Redesigning a minibinder against a BLUF domain-containing protein, one change at a time

The target is a BLUF domain-containing protein from Paracoccaceae.

Target sequence: MPNRSGAISLVEFSYVSEATSELPPSALLRLEAQARRFNLEHGLTGELRFDGRSFTQVLEGCWSAIMPLSARILTDRRHGSISISAFRPILARRFTTWSSVGFGVGEAAALRSAGAAGNLRFLPLVPCLPLEADAEDARDTVRATT

Starting minibinder: FYDELSYDEIAEKYFEVFEEQKISASDFKILMDMLELYEEAQEKKGGGKSKKKKKKKKLKKKLKKKLKQ

No laboratory measurements went into what follows; the structures and the effects on binding are all computational predictions.

The first design was V17D/L35Y, made on the starting sequence, which served as the first template. With both changes installed, the binder was predicted to be inferior to the template. V17, on the binder's first helix, had rested against the target's L74 and T75; D17 kept only T75. On the second helix, Y35 still met M67, as L35 had. The pose also shifted: Y7 gained W63, S64 and M67, while L5 lost P68 and K22 lost one of its hydrogen bonds. A charged aspartate is probably a poor neighbor for greasy L74, but the two changes were not separated. The template stayed as it was.

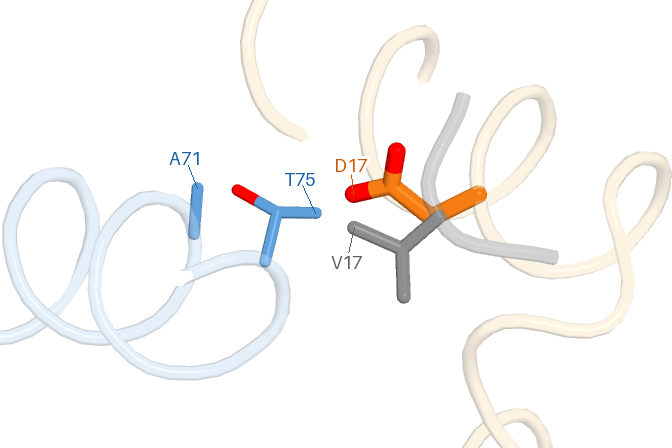
Close-up of V17D, with the old side chain in gray, the new one in orange and the target's A71 and T75 in blue. Throughout, dashed lines are the polar contacts of just the one model drawn; the text follows the consensus of the predictions, so the two can differ.

Next came I23K/L31F. Against the template, this design was predicted to be far weaker. I23, in the loop between the first two helices, had covered the target's I82, and L31, on the second helix, had nestled among L74, I84 and F87. For the new pair the modelling gave no binding pose that could be trusted, so there are no new contacts to explain the drop or to divide the blame. Both changes were dropped.

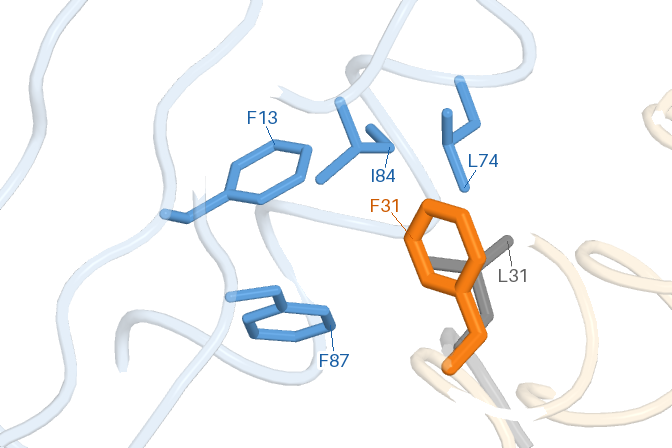
Close-up of L31F, with the target's F13, L74, I84 and F87.

D27A removed an acid from the start of the second helix. The interface was predicted to be about as stable as before. D27's side chain had hydrogen-bonded to the backbone of the target's I84 and also lain against that residue; A27 kept only the second contact. Elsewhere, Y38 picked up S64 and L37 let go of P89. The hydrogen bond may have been worth little overall, since a charged aspartate must give up water to make it. The template did not change.

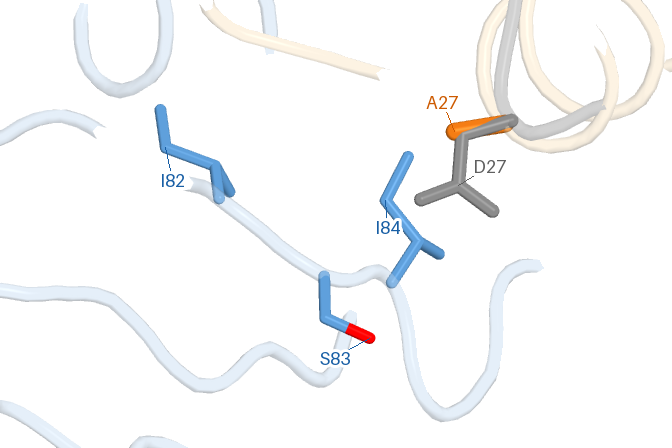
Close-up of D27A, with the target's I82, S83 and I84.

V17A/K22R returned to position 17 and added a change in the loop. The pair was predicted to be favorable for binding. A17 touched L74 but no longer T75. R22 kept everything K22 had: side-chain hydrogen bonds to the backbone of L74, D76 and H79, and a backbone-to-backbone hydrogen bond with I82. It also reached T75, despite sitting near the like-charged R77. Arginine's extra reach may have helped, though the pair alone cannot say which change mattered. Both were carried forward, so the template now had A17 and R22.

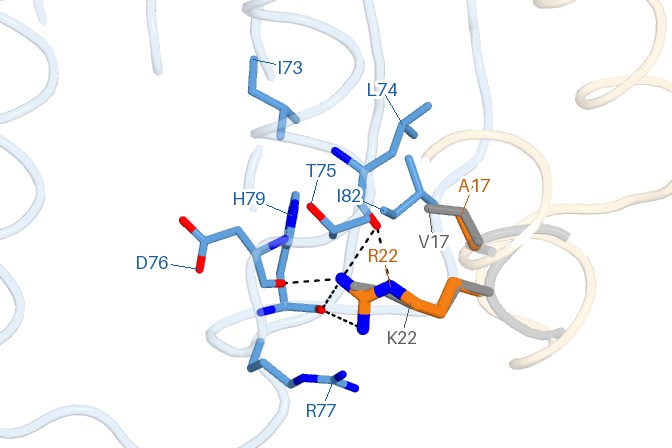
Close-up of K22R and V17A, with the target's I73, L74, T75, D76, R77, H79 and I82.

Y2V/E16K was then tried on that template. In comparison, the binder showed no real change in predicted affinity. Y2, in the opening loop, had touched the target's F38, P68 and R72, and V2 kept only R72. On the first helix, E16 had formed a salt bridge with R77, whereas K16 placed a second positive charge beside it. Those losses would suggest a weaker binder, and the contacts do not explain why none was predicted. Neither change was kept.

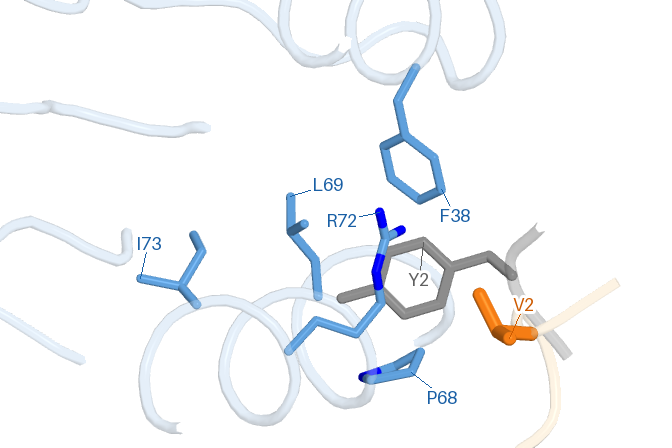
Close-up of Y2V, with the target's F38, P68, L69, R72 and I73.

D27L/Y38N altered two positions on the second helix. The predicted direction for binding was sharply downward. L27 still touched I84 but lost the hydrogen bond. Y38 had covered W63, S64 and M67, while N38 held only W63. The pose shifted, and I10 lost M67 while R22 lost T75. Asparagine is small and polar, so it probably makes a poor substitute for a broad aromatic ring here, although the leucine may share the blame. The template kept D27 and Y38.

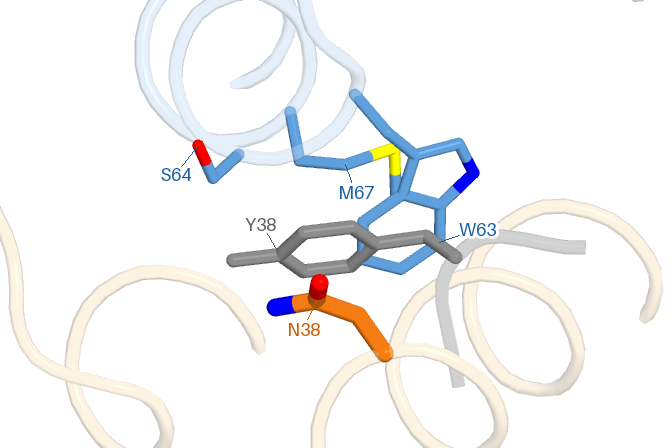
Close-up of Y38N, with the target's W63, S64 and M67.

R22E reversed the charge in the loop. This binder was predicted to be inferior to the template. R22's three side-chain hydrogen bonds, to the backbone of L74, D76 and H79, gave way to a single one to the backbone of S81. The backbone pairing with I82 survived, and the contact with T75 went. Putting a negative charge in the neighborhood of the target's D76 may be part of the problem. R22 stayed.

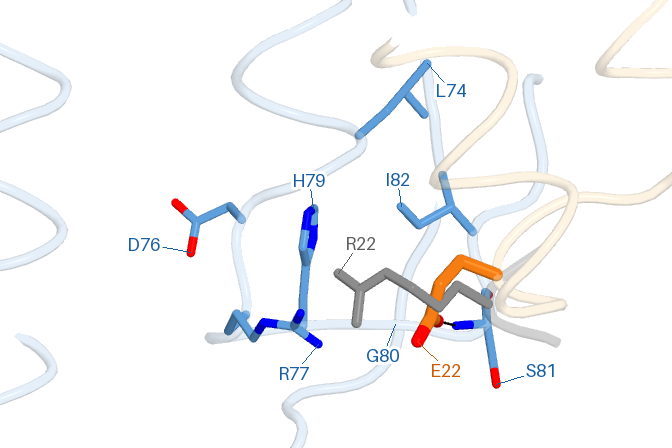
Close-up of R22E, with the target's L74, D76, R77, H79, G80, S81 and I82.

R22K/K49S put the original lysine back in the loop and changed a residue on the third helix. Against the template, it was predicted to be equivalent. K22 made the same hydrogen bonds as R22, and leaned on I82 instead of T75. Position 49 had no lasting contact with the target before or after. Lysine and arginine are both long and positively charged, which likely makes them interchangeable here. That hints that K22R was not the main source of the earlier gain. The template kept R22 and K49.

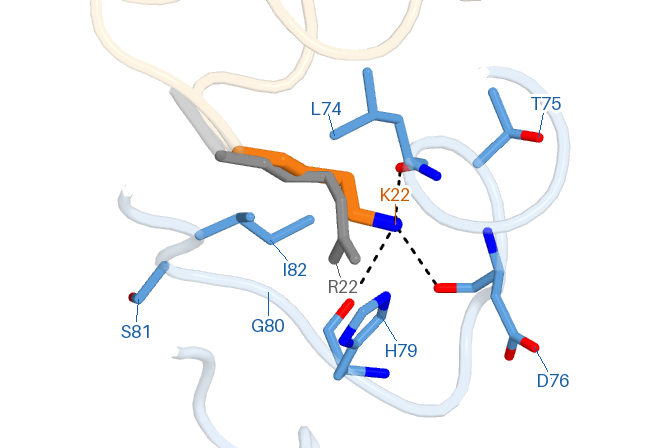
Close-up of R22K, with the target's L74, T75, D76, H79, G80, S81 and I82.

E20W/Y38Q changed one residue on each of the first two helices. The interface was predicted to be less stable than the template's. E20 had formed a salt bridge with the target's R77, which W20 only grazed. Q38 held on to W63 and M67 but lost S64, while L37 gained P89. Tryptophan cannot replace the lost opposite charge, and glutamine lacks tyrosine's aromatic ring; either could have contributed. Neither change was adopted.

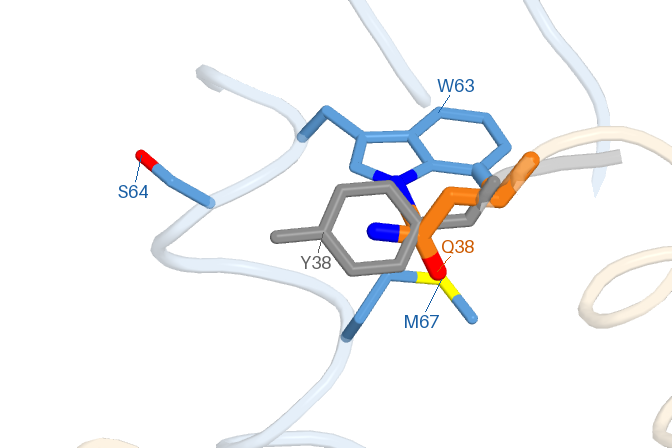
Close-up of Y38Q, with the target's W63, S64 and M67.

R22E/M34L combined the glutamate seen before with a change in the middle of the second helix. The pair was predicted to be unfavorable for binding. E22 again offered one side-chain hydrogen bond, to the backbone of S81, in place of three. M34 had reached V11, W63, M67, F87, R88 and P89; L34 lost V11 and W63. R22E had already looked worse by itself, so this result says little about the leucine. The template was unchanged.

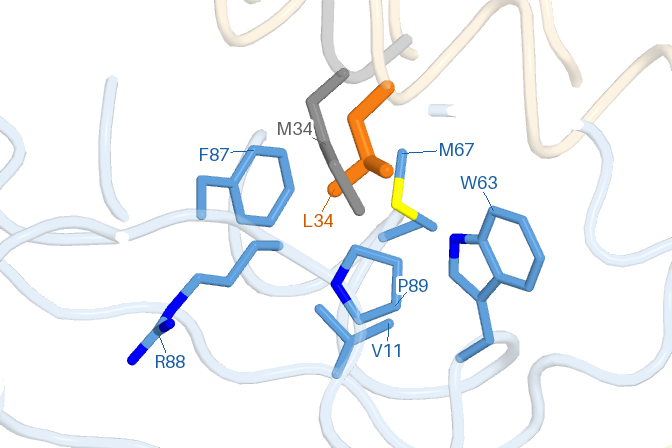
Close-up of M34L, with the target's V11, W63, M67, F87, R88 and P89.

Y2I went back to the opening loop. The binder showed no meaningful change in predicted affinity for the target. Y2 had touched F38, P68 and R72; I2 met S64, A65 and P68 instead. Isoleucine is also largely nonpolar, so it may simply find another patch of the same surface. Y2 remained in the template.

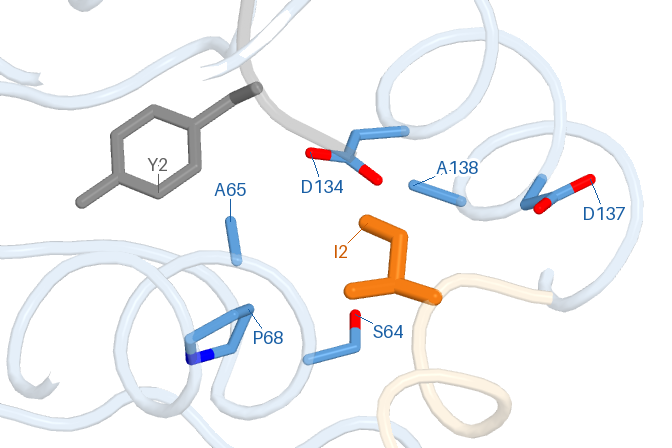
Close-up of Y2I, with the target's S64, A65, P68, D134, D137 and A138.

R22L/M34Y tested the loop and the second helix together once more. The predicted direction was strongly downward. L22 kept only the backbone pairing with I82, because a leucine side chain cannot hydrogen-bond. Y34 retained every neighbor of M34 except V11, and K13 ended up near the like-charged R72. The lost hydrogen bonds are a plausible cause, but a bulkier tyrosine at position 34 could be one too. Both changes were set aside.

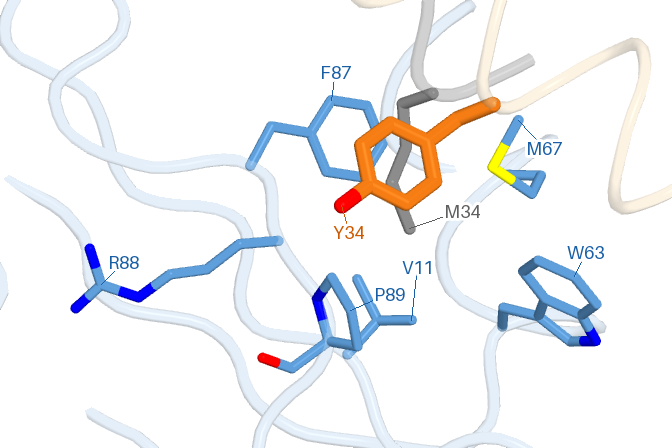
Close-up of M34Y, with the target's V11, W63, M67, F87, R88 and P89.

E4D shortened an acid in the opening loop. The resulting binder was predicted to be equivalent to the template. E4 had no lasting contact with the target, and D4 managed only a glancing one with S64. With the charge unchanged and so little contact either way, a flat result is unsurprising. E4 stayed.

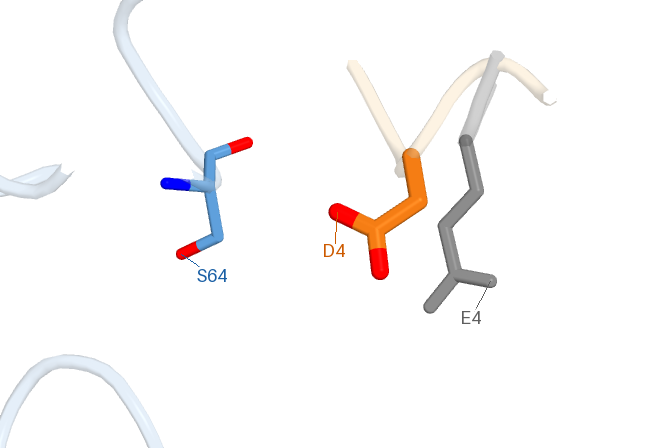
Close-up of E4D, with the target's S64.

A41K placed a long, charged side chain near the end of the second helix. Against the template, it was predicted to be stronger. A41 had touched the target's W63, and K41 still did. I30 also gained F87, while Y38 lost S64. The long carbon chain of lysine may cover more of the tryptophan than alanine's single methyl group can. This change stood alone, so the predicted gain belongs to it. K41 joined A17 and R22 in the template.

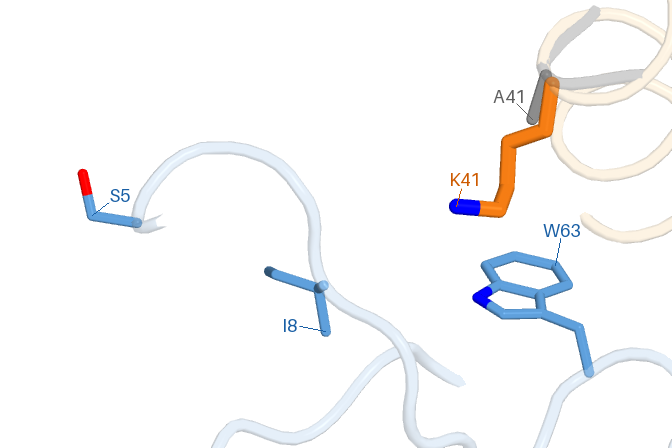
Close-up of A41K, with the target's S5, I8 and W63.

K13H swapped a lysine on the first helix for histidine. The interface was predicted to be about as stable as before. K13 and H13 both rested against A71 and T75, and Y38 regained S64. Since the same neighbors were covered, the side chain's exact shape seems to matter little here. K13 was retained.

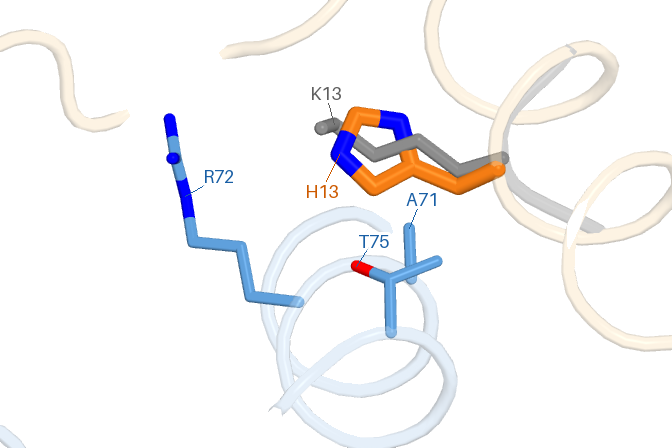
Close-up of K13H, with the target's A71, R72 and T75.

E16K appeared again, this time without a partner. It was predicted to be neutral for binding. E16 had touched T75 and formed a salt bridge with R77; K16 had no steady contact at all. E20 still made its own salt bridge with R77, which may be why losing this one cost so little. The template kept E16.

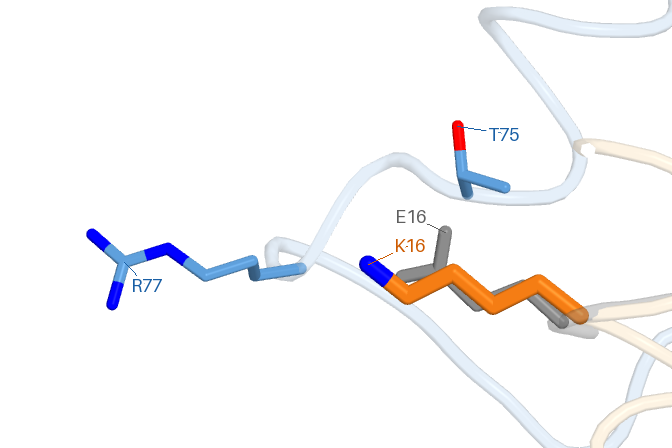
Close-up of E16K, with the target's T75 and R77.

R22Q gave the loop an uncharged polar side chain. Compared with the template, the binder showed no clear change in predicted affinity. Q22 hydrogen-bonded through its side chain to the backbone of S81 and kept the backbone pairing with I82, the same contacts E22 had made. Glutamine and glutamate are similar in size, so the earlier loss with glutamate probably owed more to its negative charge than to the missing hydrogen bonds. R22 stayed in place.

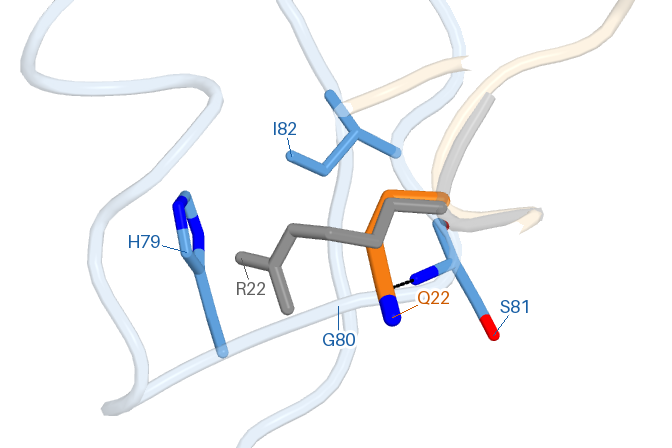
Close-up of R22Q, with the target's H79, G80, S81 and I82.

I10V/A17L adjusted two nonpolar residues on the first helix. The predicted direction for binding was downward. V10 kept M67 but exchanged P68 for A71, and L17 touched T75 as well as L74. The pose shifted, and R22 lost both its hydrogen bond to H79 and its backbone pairing with I82. The larger leucine may have pushed the helix out of place, though the valine was not ruled out. Neither change was carried forward.

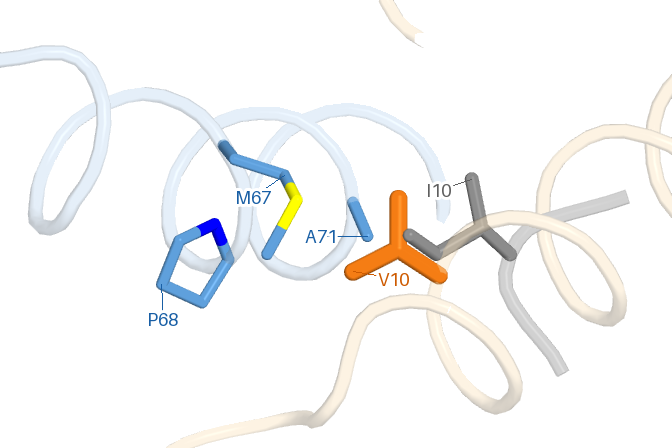
Close-up of I10V, with the target's M67, P68 and A71.

The overall best design was therefore the starting sequence with V17A, K22R and A41K, and it was predicted to bind better than the start.

Final design: FYDELSYDEIAEKYFEAFEEQRISASDFKILMDMLELYEEKQEKKGGGKSKKKKKKKKLKKKLKKKLKQ

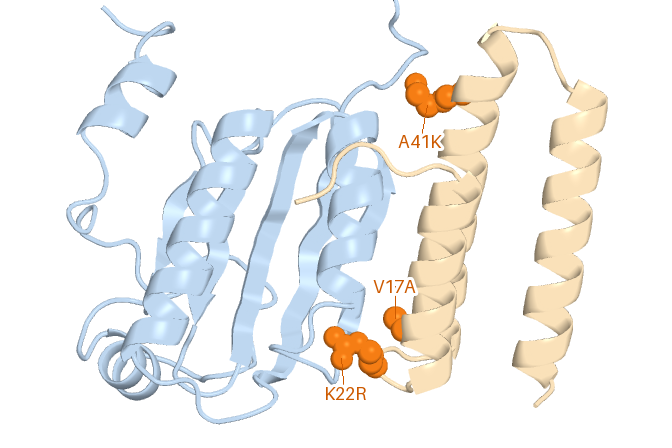
The whole final complex, with the target in pale blue, the binder in pale orange and the side chains that differ from the start as orange spheres.

What does this target want from a binder? The predictions favor a nonpolar face built from the first two helices. I10, L31, M34, L35 and Y38 cover a surface that includes the target's W63, M67, L74 and F87. Position 38 seems to want an aromatic side chain, since asparagine and glutamine both appeared in weaker designs, though always with a partner change. I23 and L31 are best left nonpolar and unchanged, because altering them together cost the model its pose.

Position 17 appears to suit a small nonpolar residue: alanine was in a winning pair, aspartate and leucine in losing ones. Position 41 gives the clearest lesson, as lysine beside W63 improved the prediction unaided. At position 22, arginine, lysine and glutamine all look acceptable. Glutamate should be avoided, and leucine is doubtful, having been tried only alongside M34Y. M34 is a sensible default, but its replacements were never tested alone.

Positions 2, 4, 13 and 16 tolerated the changes tried, and D27 tolerated alanine, so these are places to adjust other properties. The broader lesson is that a lost contact is not always a lost binder: here, a salt bridge and a hydrogen bond each disappeared with little predicted cost.